# Tuning a minibinder against a Streptomyces GGDEF protein

The target was a GGDEF domain-containing protein from Streptomyces.

Target sequence: MGDSHTHGLAVLFFALRDFKAINTRFGHDAGDGVLVEVARRLGEAVRDGDTVARYGGDEFVVLADGLDAAGAHTAAVWMQDRIHLPIPLGDQTVRMHAGVGIAWAQCGTAPADILRAARGFSS

Starting binder: MKVLGKEYTYEELVEELKGGRKIEYPLLIPIDEEGNFILLLIEFEGDLLYIYPYRAVYNEKTDKMKVLREEPPMVFEIISRKR

In silico complex, binder last:
Amino acid sequence: MGDSHTHGLAVLFFALRDFKAINTRFGHDAGDGVLVEVARRLGEAVRDGDTVARYGGDEFVVLADGLDAAGAHTAAVWMQDRIHLPIPLGDQTVRMHAGVGIAWAQCGTAPADILRAARGFSS
Amino acid sequence: MKVLGKEYTYEELVEELKGGRKIEYPLLIPIDEEGNFILLLIEFEGDLLYIYPYRAVYNEKTDKMKVLREEPPMVFEIISRKR
């Protein structure tokens, strides 16, 4: 019987849209609060062996090991939806939109196989 | 960079690019259907996560790949790492 632990590494890139506008409208303390809350939500969403990291003021990356390609997509959408939930800032709330980029590879996957998958069924 | 423009199998290319670094996983991301890829090498070091991107092209007839250029590394501050 095959092992259910099919393994690949997902790299999930999240970028907050219009984060500069939050700083402009509400001040830098509010912007920092948004970043802290986004980081908290991503940290809650990840599993053992996963990594959350931050680049610059408004970009995050999640490394998620042990997912198949469908699982990487599901995780990305779920985390994106979590970021989109209202963020409390003192007496008010804001909503952030996040774009997500997904990269996934199983270790040792040949370039020919990746290229054929990119071309779809008609290749 | 000694790797630029030279053809390797994918496995050989990754080994050449690693050098002495502790690279965890390579990822290949296709850019188009003509064999152009971004290759990402990933390294953890202390509180930092490094992603090293390379623009590469794959030759289907020879099953070999070559790096066209190295892009600037991306450096992330690790916030959470679950065990």

Every structure and binding outcome here was computed by a prediction model, and none was measured in the lab.

## 1. F44Y, L49K, E60D

The first mutant added F44Y, L49K and E60D to the starting design, the initial parent, and the modelled interface deteriorated sharply. In the parent, strand residues F44 and L49 covered the target's T51, A53 and L63, while loop residue E60 formed a salt bridge with target R119. The mutant could not be placed reliably. Burying lysine's charge against a nonpolar patch was a plausible cause, though no substitution was tested alone.

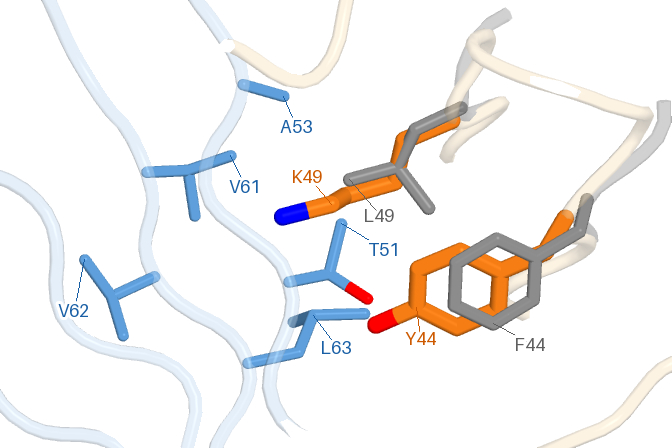
L49K and F44Y laid onto the parent's pose near target T51, A53 and L63, with old side chains gray, new ones orange and target residues blue. These views use one predicted model apiece and draw its polar contacts as dashes; the text counts only contacts that most of the models share.

## 2. P26Y, E33Y, G35E

With P26Y, E33Y and G35E, the modelled interface improved, and this mutant became the parent. On the binder's first strand, Y26 grazed target C107 and G108, where proline had made no steady contact. Loop residue Y33 kept the backbone hydrogen bond to target R119 but now leaned against A118, and E35 lost glycine's faint contact with target L115. These modest changes did not reveal which substitution helped.

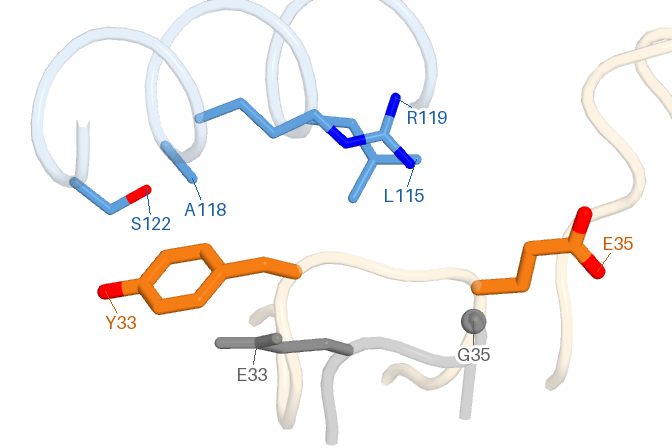
E33Y and G35E beside target L115, A118, R119 and S122.

## 3. E34K, L49E, M74N

E34K, L49E and M74N made the modelled interface deteriorate severely, leaving no trustworthy pose. The parent's E34 had only skimmed the target, but L49 had rested against target A53 and L63, and loop residue M74 against target F13. Making both hydrophobic side chains polar probably left those surfaces without suitable partners.

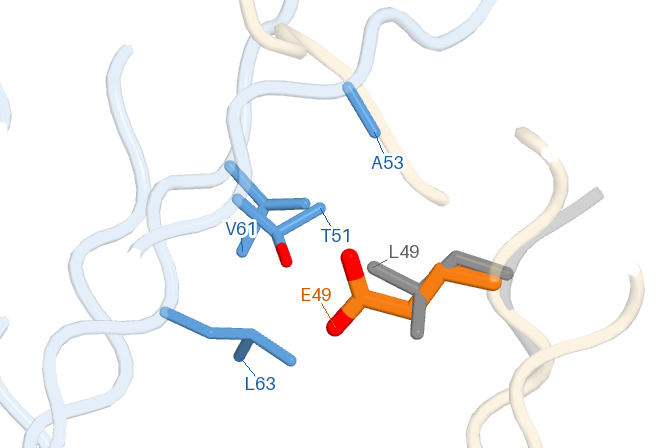
L49E laid onto the parent's pose near target A53, V61 and L63.

## 4. L49K, F76L, K82Q

The combination of L49K, F76L and K82Q brought a large deterioration in the modelled interface, and the binder's position became uncertain. In the parent, loop residue F76 had spanned target F13, A53, R54, Y55 and V61, while K82 had hydrogen-bonded to the backbone of target G43 and V46. A charge at binder position 49 was again a suspect, although shortening the other two side chains may have contributed.

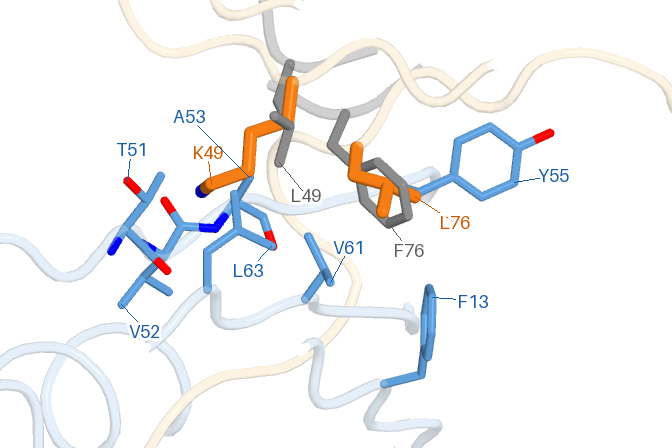
F76L and L49K laid onto the parent's pose near target F13, A53, Y55 and L63.

## 5. E34D, V75P, S80D

After E34D, V75P and S80D, the modelled interface was essentially unchanged, so the parent stayed. In the binder's loops, P75 settled against target Y55, D34 made no steady contact, and M74 slipped off target F13. On the fifth strand, D80 kept serine's backbone hydrogen bond with target V52, a bond that needs no particular side chain.

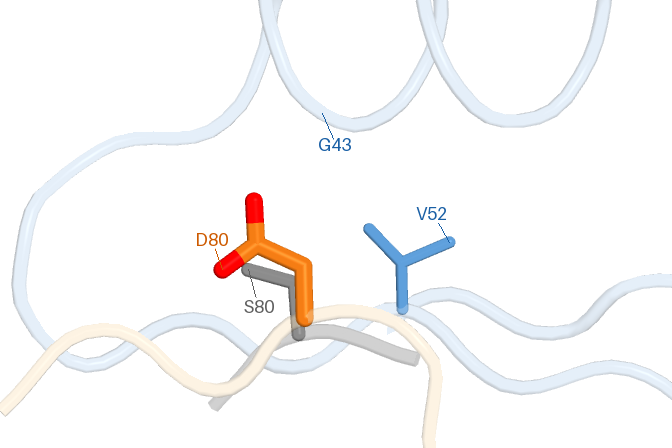
S80D next to target G43 and V52.

## 6. Y10N, I29Y, S80F

Y10N, I29Y and S80F caused the modelled interface to deteriorate. The larger strand residues gained contact, Y29 with target A103 and F80 with target G43. However, N10 in the binder's helix kept target P111 but no longer reached G108, and binder F76 lost target F13. Those losses may have outweighed the added packing.

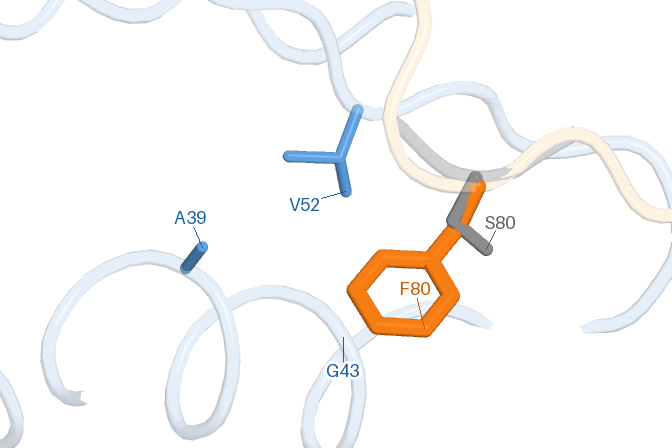
S80F near target A39, G43 and V52.

## 7. L27F, Y33W, M74H

This mutant carried L27F, Y33W and M74H, and its modelled interface deteriorated. On the first strand, F27 reached beyond target A105 to L9, V11 and C107. Yet W33 lost the backbone hydrogen bond to target R119, and H74 gave up methionine's contact with target F13. The more polar histidine may have been a poor partner for that ring.

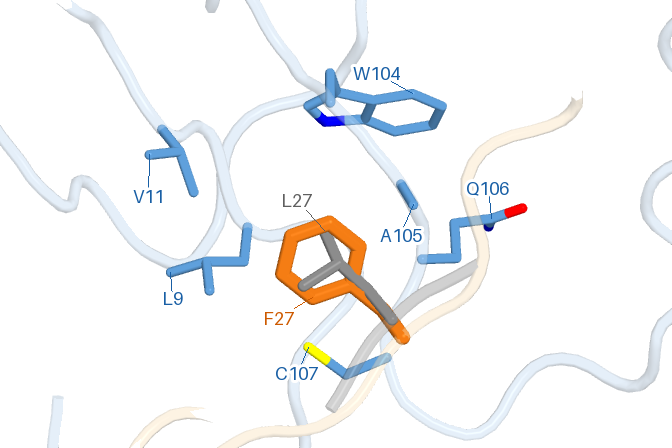
L27F among target L9, V11, A105 and C107.

## 8. L49M, E77Q, S80D

With L49M, E77Q and S80D, the modelled interface deteriorated. M49 traded target A53 for V61, and Q77 kept its backbone pairing with target R54 but lost the salt bridge. Binder I51, M74 and F76 all lost their hold on target F13. Since S80D had been tolerated in mutant 5, disturbed hydrophobic packing or the missing charge seemed likelier explanations.

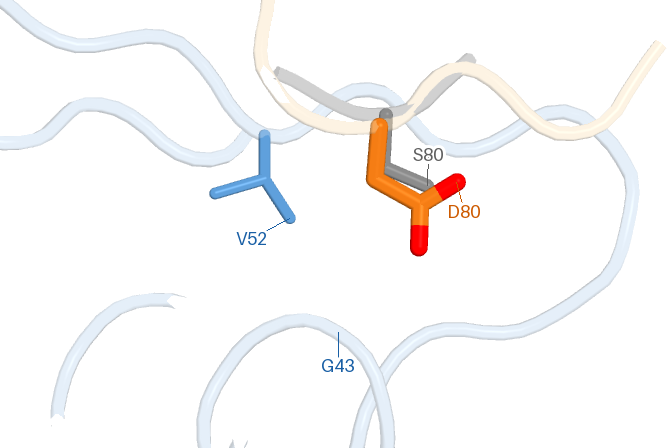
S80D alongside target G43 and V52.

## 9. Y33E, F76P, S80E

Y33E, F76P and S80E improved the modelled interface, and all three passed into a new parent. Restored to glutamate, binder residue 33 lay against target R119 and S122 and hydrogen-bonded to both. P76 kept target A53, Y55 and V61 while releasing F13 and R54, and E80 preserved the backbone bond to target V52.

Proline may have stiffened the loop leading into the binder's fifth strand, though its effect was not isolated. The salt bridge from binder E77 to target R54 disappeared, suggesting that it was dispensable.

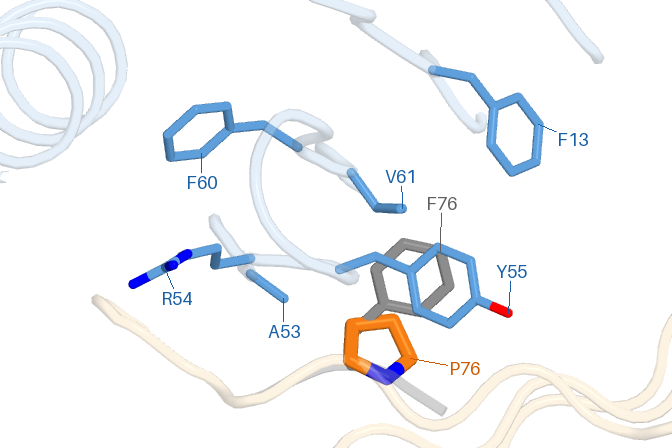
F76P with target F13, A53, R54, Y55 and V61.

## 10. E35G, L40M, R55E

E35G, L40M and R55E left the modelled interface about where it was, and were not kept. Binder residue 35 brushed target L115 as either glutamate or glycine. On the second strand, M40 just reached target F13, and on the third, residue 55 had no steady target contact with either charge. All three positions appeared peripheral.

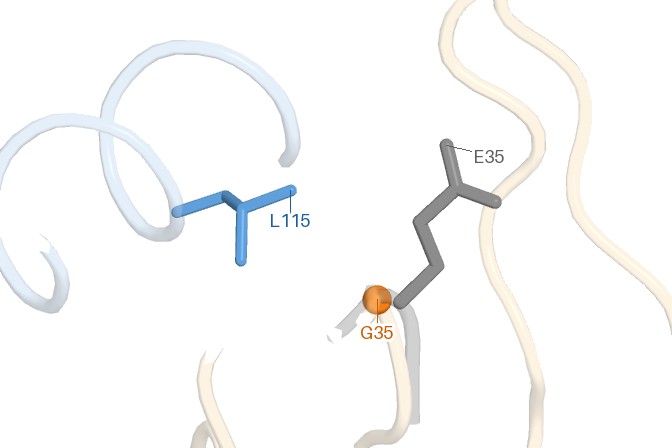
E35G near target L115.

## 11. L40M, R55E, R69E

When L40M and R55E were paired with R69E instead, the modelled interface held level and the parent remained. M40 made only glancing contact with target F13 and A103. Neither binder arginine had engaged the target, nor did the glutamates replacing them, which probably explained why reversing two charges mattered so little.

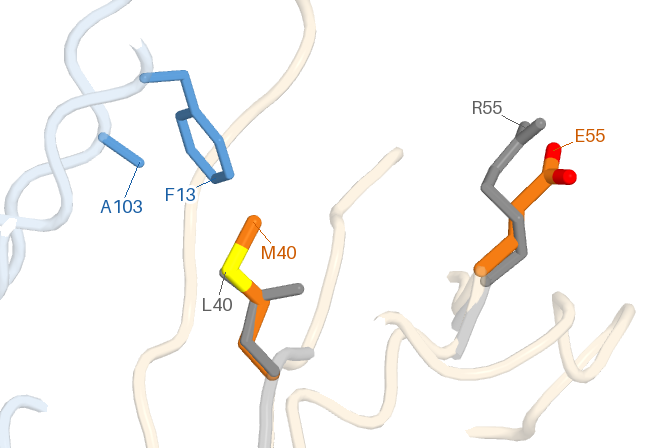
L40M and R55E, shown with target F13 and A103.

## 12. L28W, L49F, R83K

L28W, L49F and R83K produced a steep deterioration in the modelled interface. W28 still met target P111 and I114, F49 extended from target L63 to A53 and V61, and terminal K83 stayed marginal. Meanwhile, binder F44 lost target T51, P76 lost target V61, and E33 stopped resting against target R119. The bulky rings may have crowded their neighbours, but the contacts did not fully explain so large a drop.

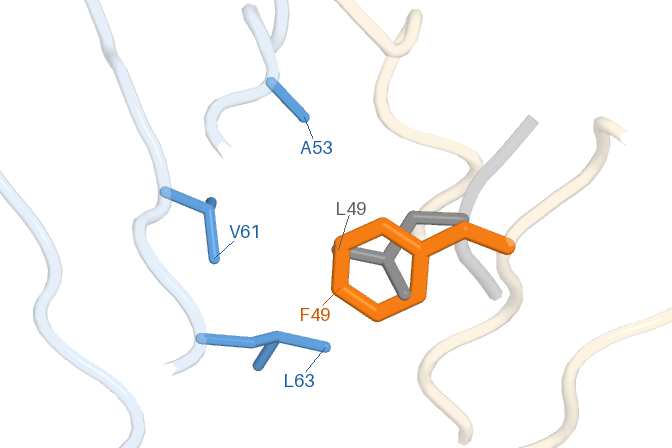
L49F against target A53, V61 and L63.

## 13. F44Q, L49S, I79W

Under F44Q, L49S and I79W, the modelled interface deteriorated drastically, with no dependable pose. The parent's F44 and L49 had both covered target L63, a job poorly suited to polar glutamine and serine. On the fifth strand, I79 had nestled among target A39, V52, A53, R54 and F60, where tryptophan may have been too large.

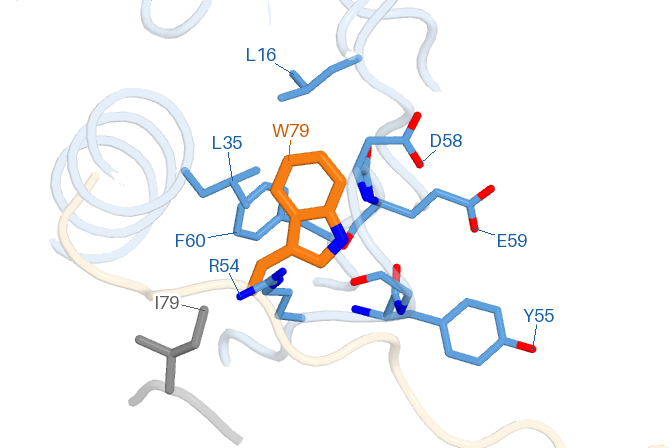
I79W laid onto the parent's pose near target L35, R54, Y55 and F60.

## 14. L28I, E60A, M74K

L28I, E60A and M74K made the modelled interface deteriorate greatly, and the binder shifted on the target. I28 exchanged target P111 for L115, and A60 lost both target L115 and the R119 salt bridge. K74 left target F13 and only brushed Y55, consistent with a charged group suiting that patch poorly. Binder Y25 also lost its hydrogen bond to target D65, so the disruption spread beyond the substituted sites.

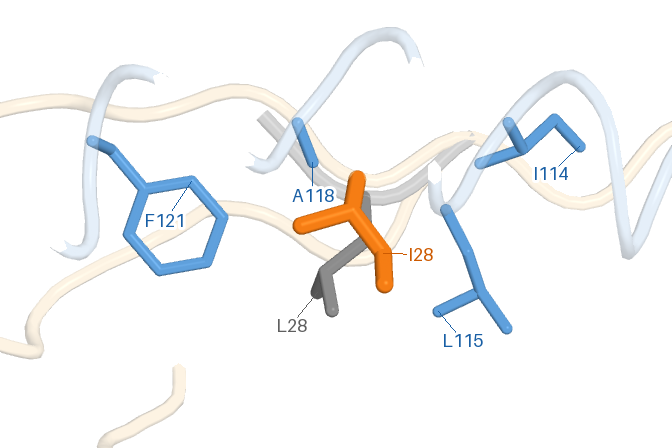
L28I near target I114, L115 and A118, with the parent laid onto the new pose.

## 15. F44L, M74E, R81L

With F44L, M74E and R81L, the modelled interface deteriorated heavily, and no reliable placement emerged. In the parent, F44 and fifth-strand R81 had both touched target T51, while M74 had lain against target F13 and Y55. A carboxylate beside those rings was plausibly costly, although either leucine could also have loosened the fit.

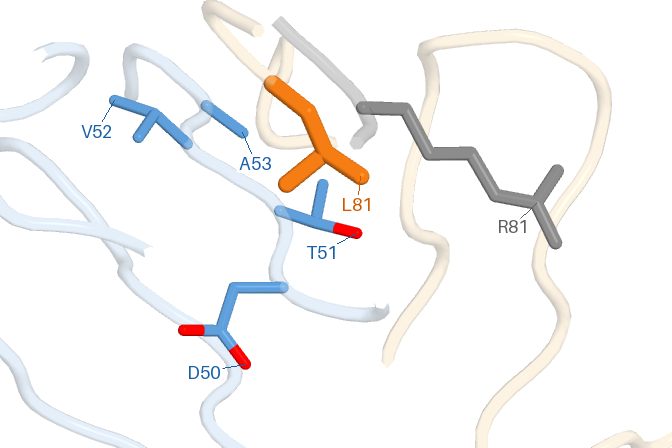
R81L laid onto the parent's pose near target D50, T51 and V52.

## 16. D32N, E60S, E77Q

D32N, E60S and E77Q made no appreciable difference to the modelled interface, and the parent was retained. Loop residue N32 still skimmed target L115, and Q77 kept the backbone bond with target R54. S60 lost target L115 and the R119 salt bridge at no evident cost. This suggested that the substitutions at binder positions 60 and 77 had not been the main trouble in mutants 1, 8 and 14.

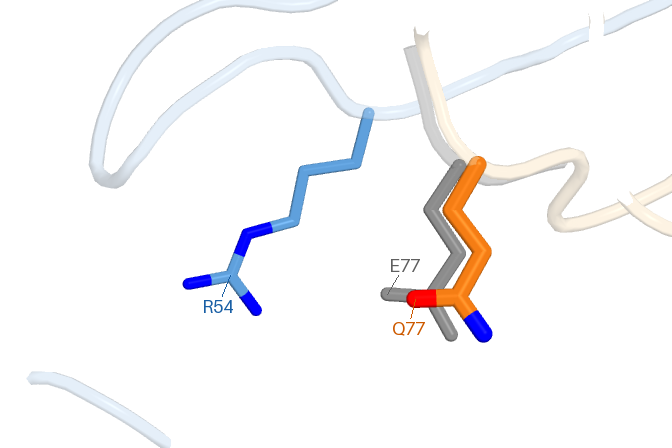
E77Q beside target R54.

## 17. L27I, I31V, E33P

Following L27I, I31V and E33P, the modelled interface stayed much the same, and none was adopted. I27 kept target L9 and A105 while swapping V11 for C107, and loop residue 31 remained out of contact. P33 lost target R119 and S122, but binder E34 formed a new salt bridge with R119, perhaps compensating.

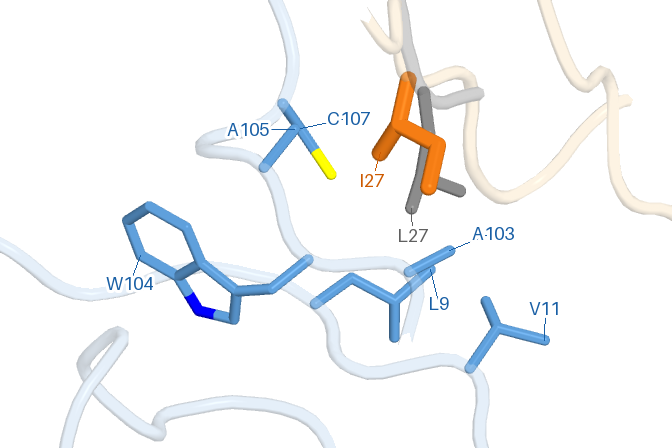
L27I among target L9, V11, A105 and C107.

## 18. Y25F, P30A, R81Q

Y25F, P30A and R81Q led to a major deterioration of the modelled interface, and the pose was unresolved. On the parent's first strand, Y25 had hydrogen-bonded to target D65 and P30 had sat against target I114 and A118. Farther along the binder, R81 had touched target T51. Removing tyrosine's hydroxyl may have broken a useful anchor, but the other substitutions could not be cleared.

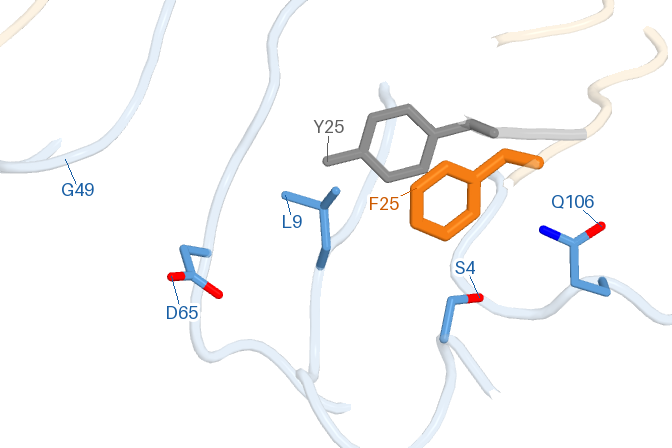
Y25F laid onto the parent's pose near target L9 and D65.

## The resulting design and its lessons

Mutant 9 was the best design overall, with a confidently predicted interface that was greatly improved over the start. It carried P26Y, G35E, F76P and S80E, with position 33 back at its original glutamate.

Final binder: MKVLGKEYTYEELVEELKGGRKIEYYLLIPIDEEENFILLLIEFEGDLLYIYPYRAVYNEKTDKMKVLREEPPMVPEIIERKR

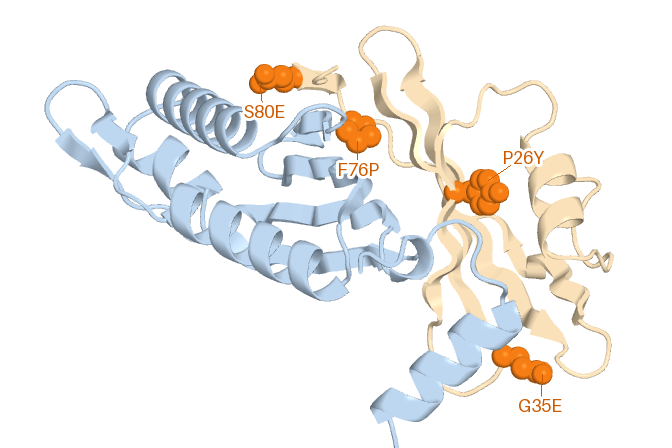
The final complex, with the target pale blue, the binder pale orange and side chains that differ from the start as orange spheres.

The predictions favored a binder whose last strand and tail paired backbone to backbone with the target: E77 with target R54, I79 and E80 with target V52, and K82 with target G49 and D50. Beside that pairing, they favored closely fitting nonpolar side chains, with F44 and L49 on target L63, M74 on target F13 and Y55, P76 on target A53, Y55 and V61, and I79 reaching target A39 and F60.

On the binder's first strand, the favored arrangement had tyrosine at 25 bonding to target D65, leucine or isoleucine at 27 against target L9 and A105, and L28 and P30 on the target helix around I114. Binder positions 33, 35, 40, 55, 60, 69, 77 and 80 allowed some variation, and the salt bridges from E60 and E77 appeared optional.

Because substitutions came in threes, blame for any one remained an inference. Still, every mutant that altered binder F44, L49 or M74 had a poorer modelled interface. The predictions favored keeping those three, and avoiding charge, polarity or extra bulk where they met the target's hydrophobic sheet.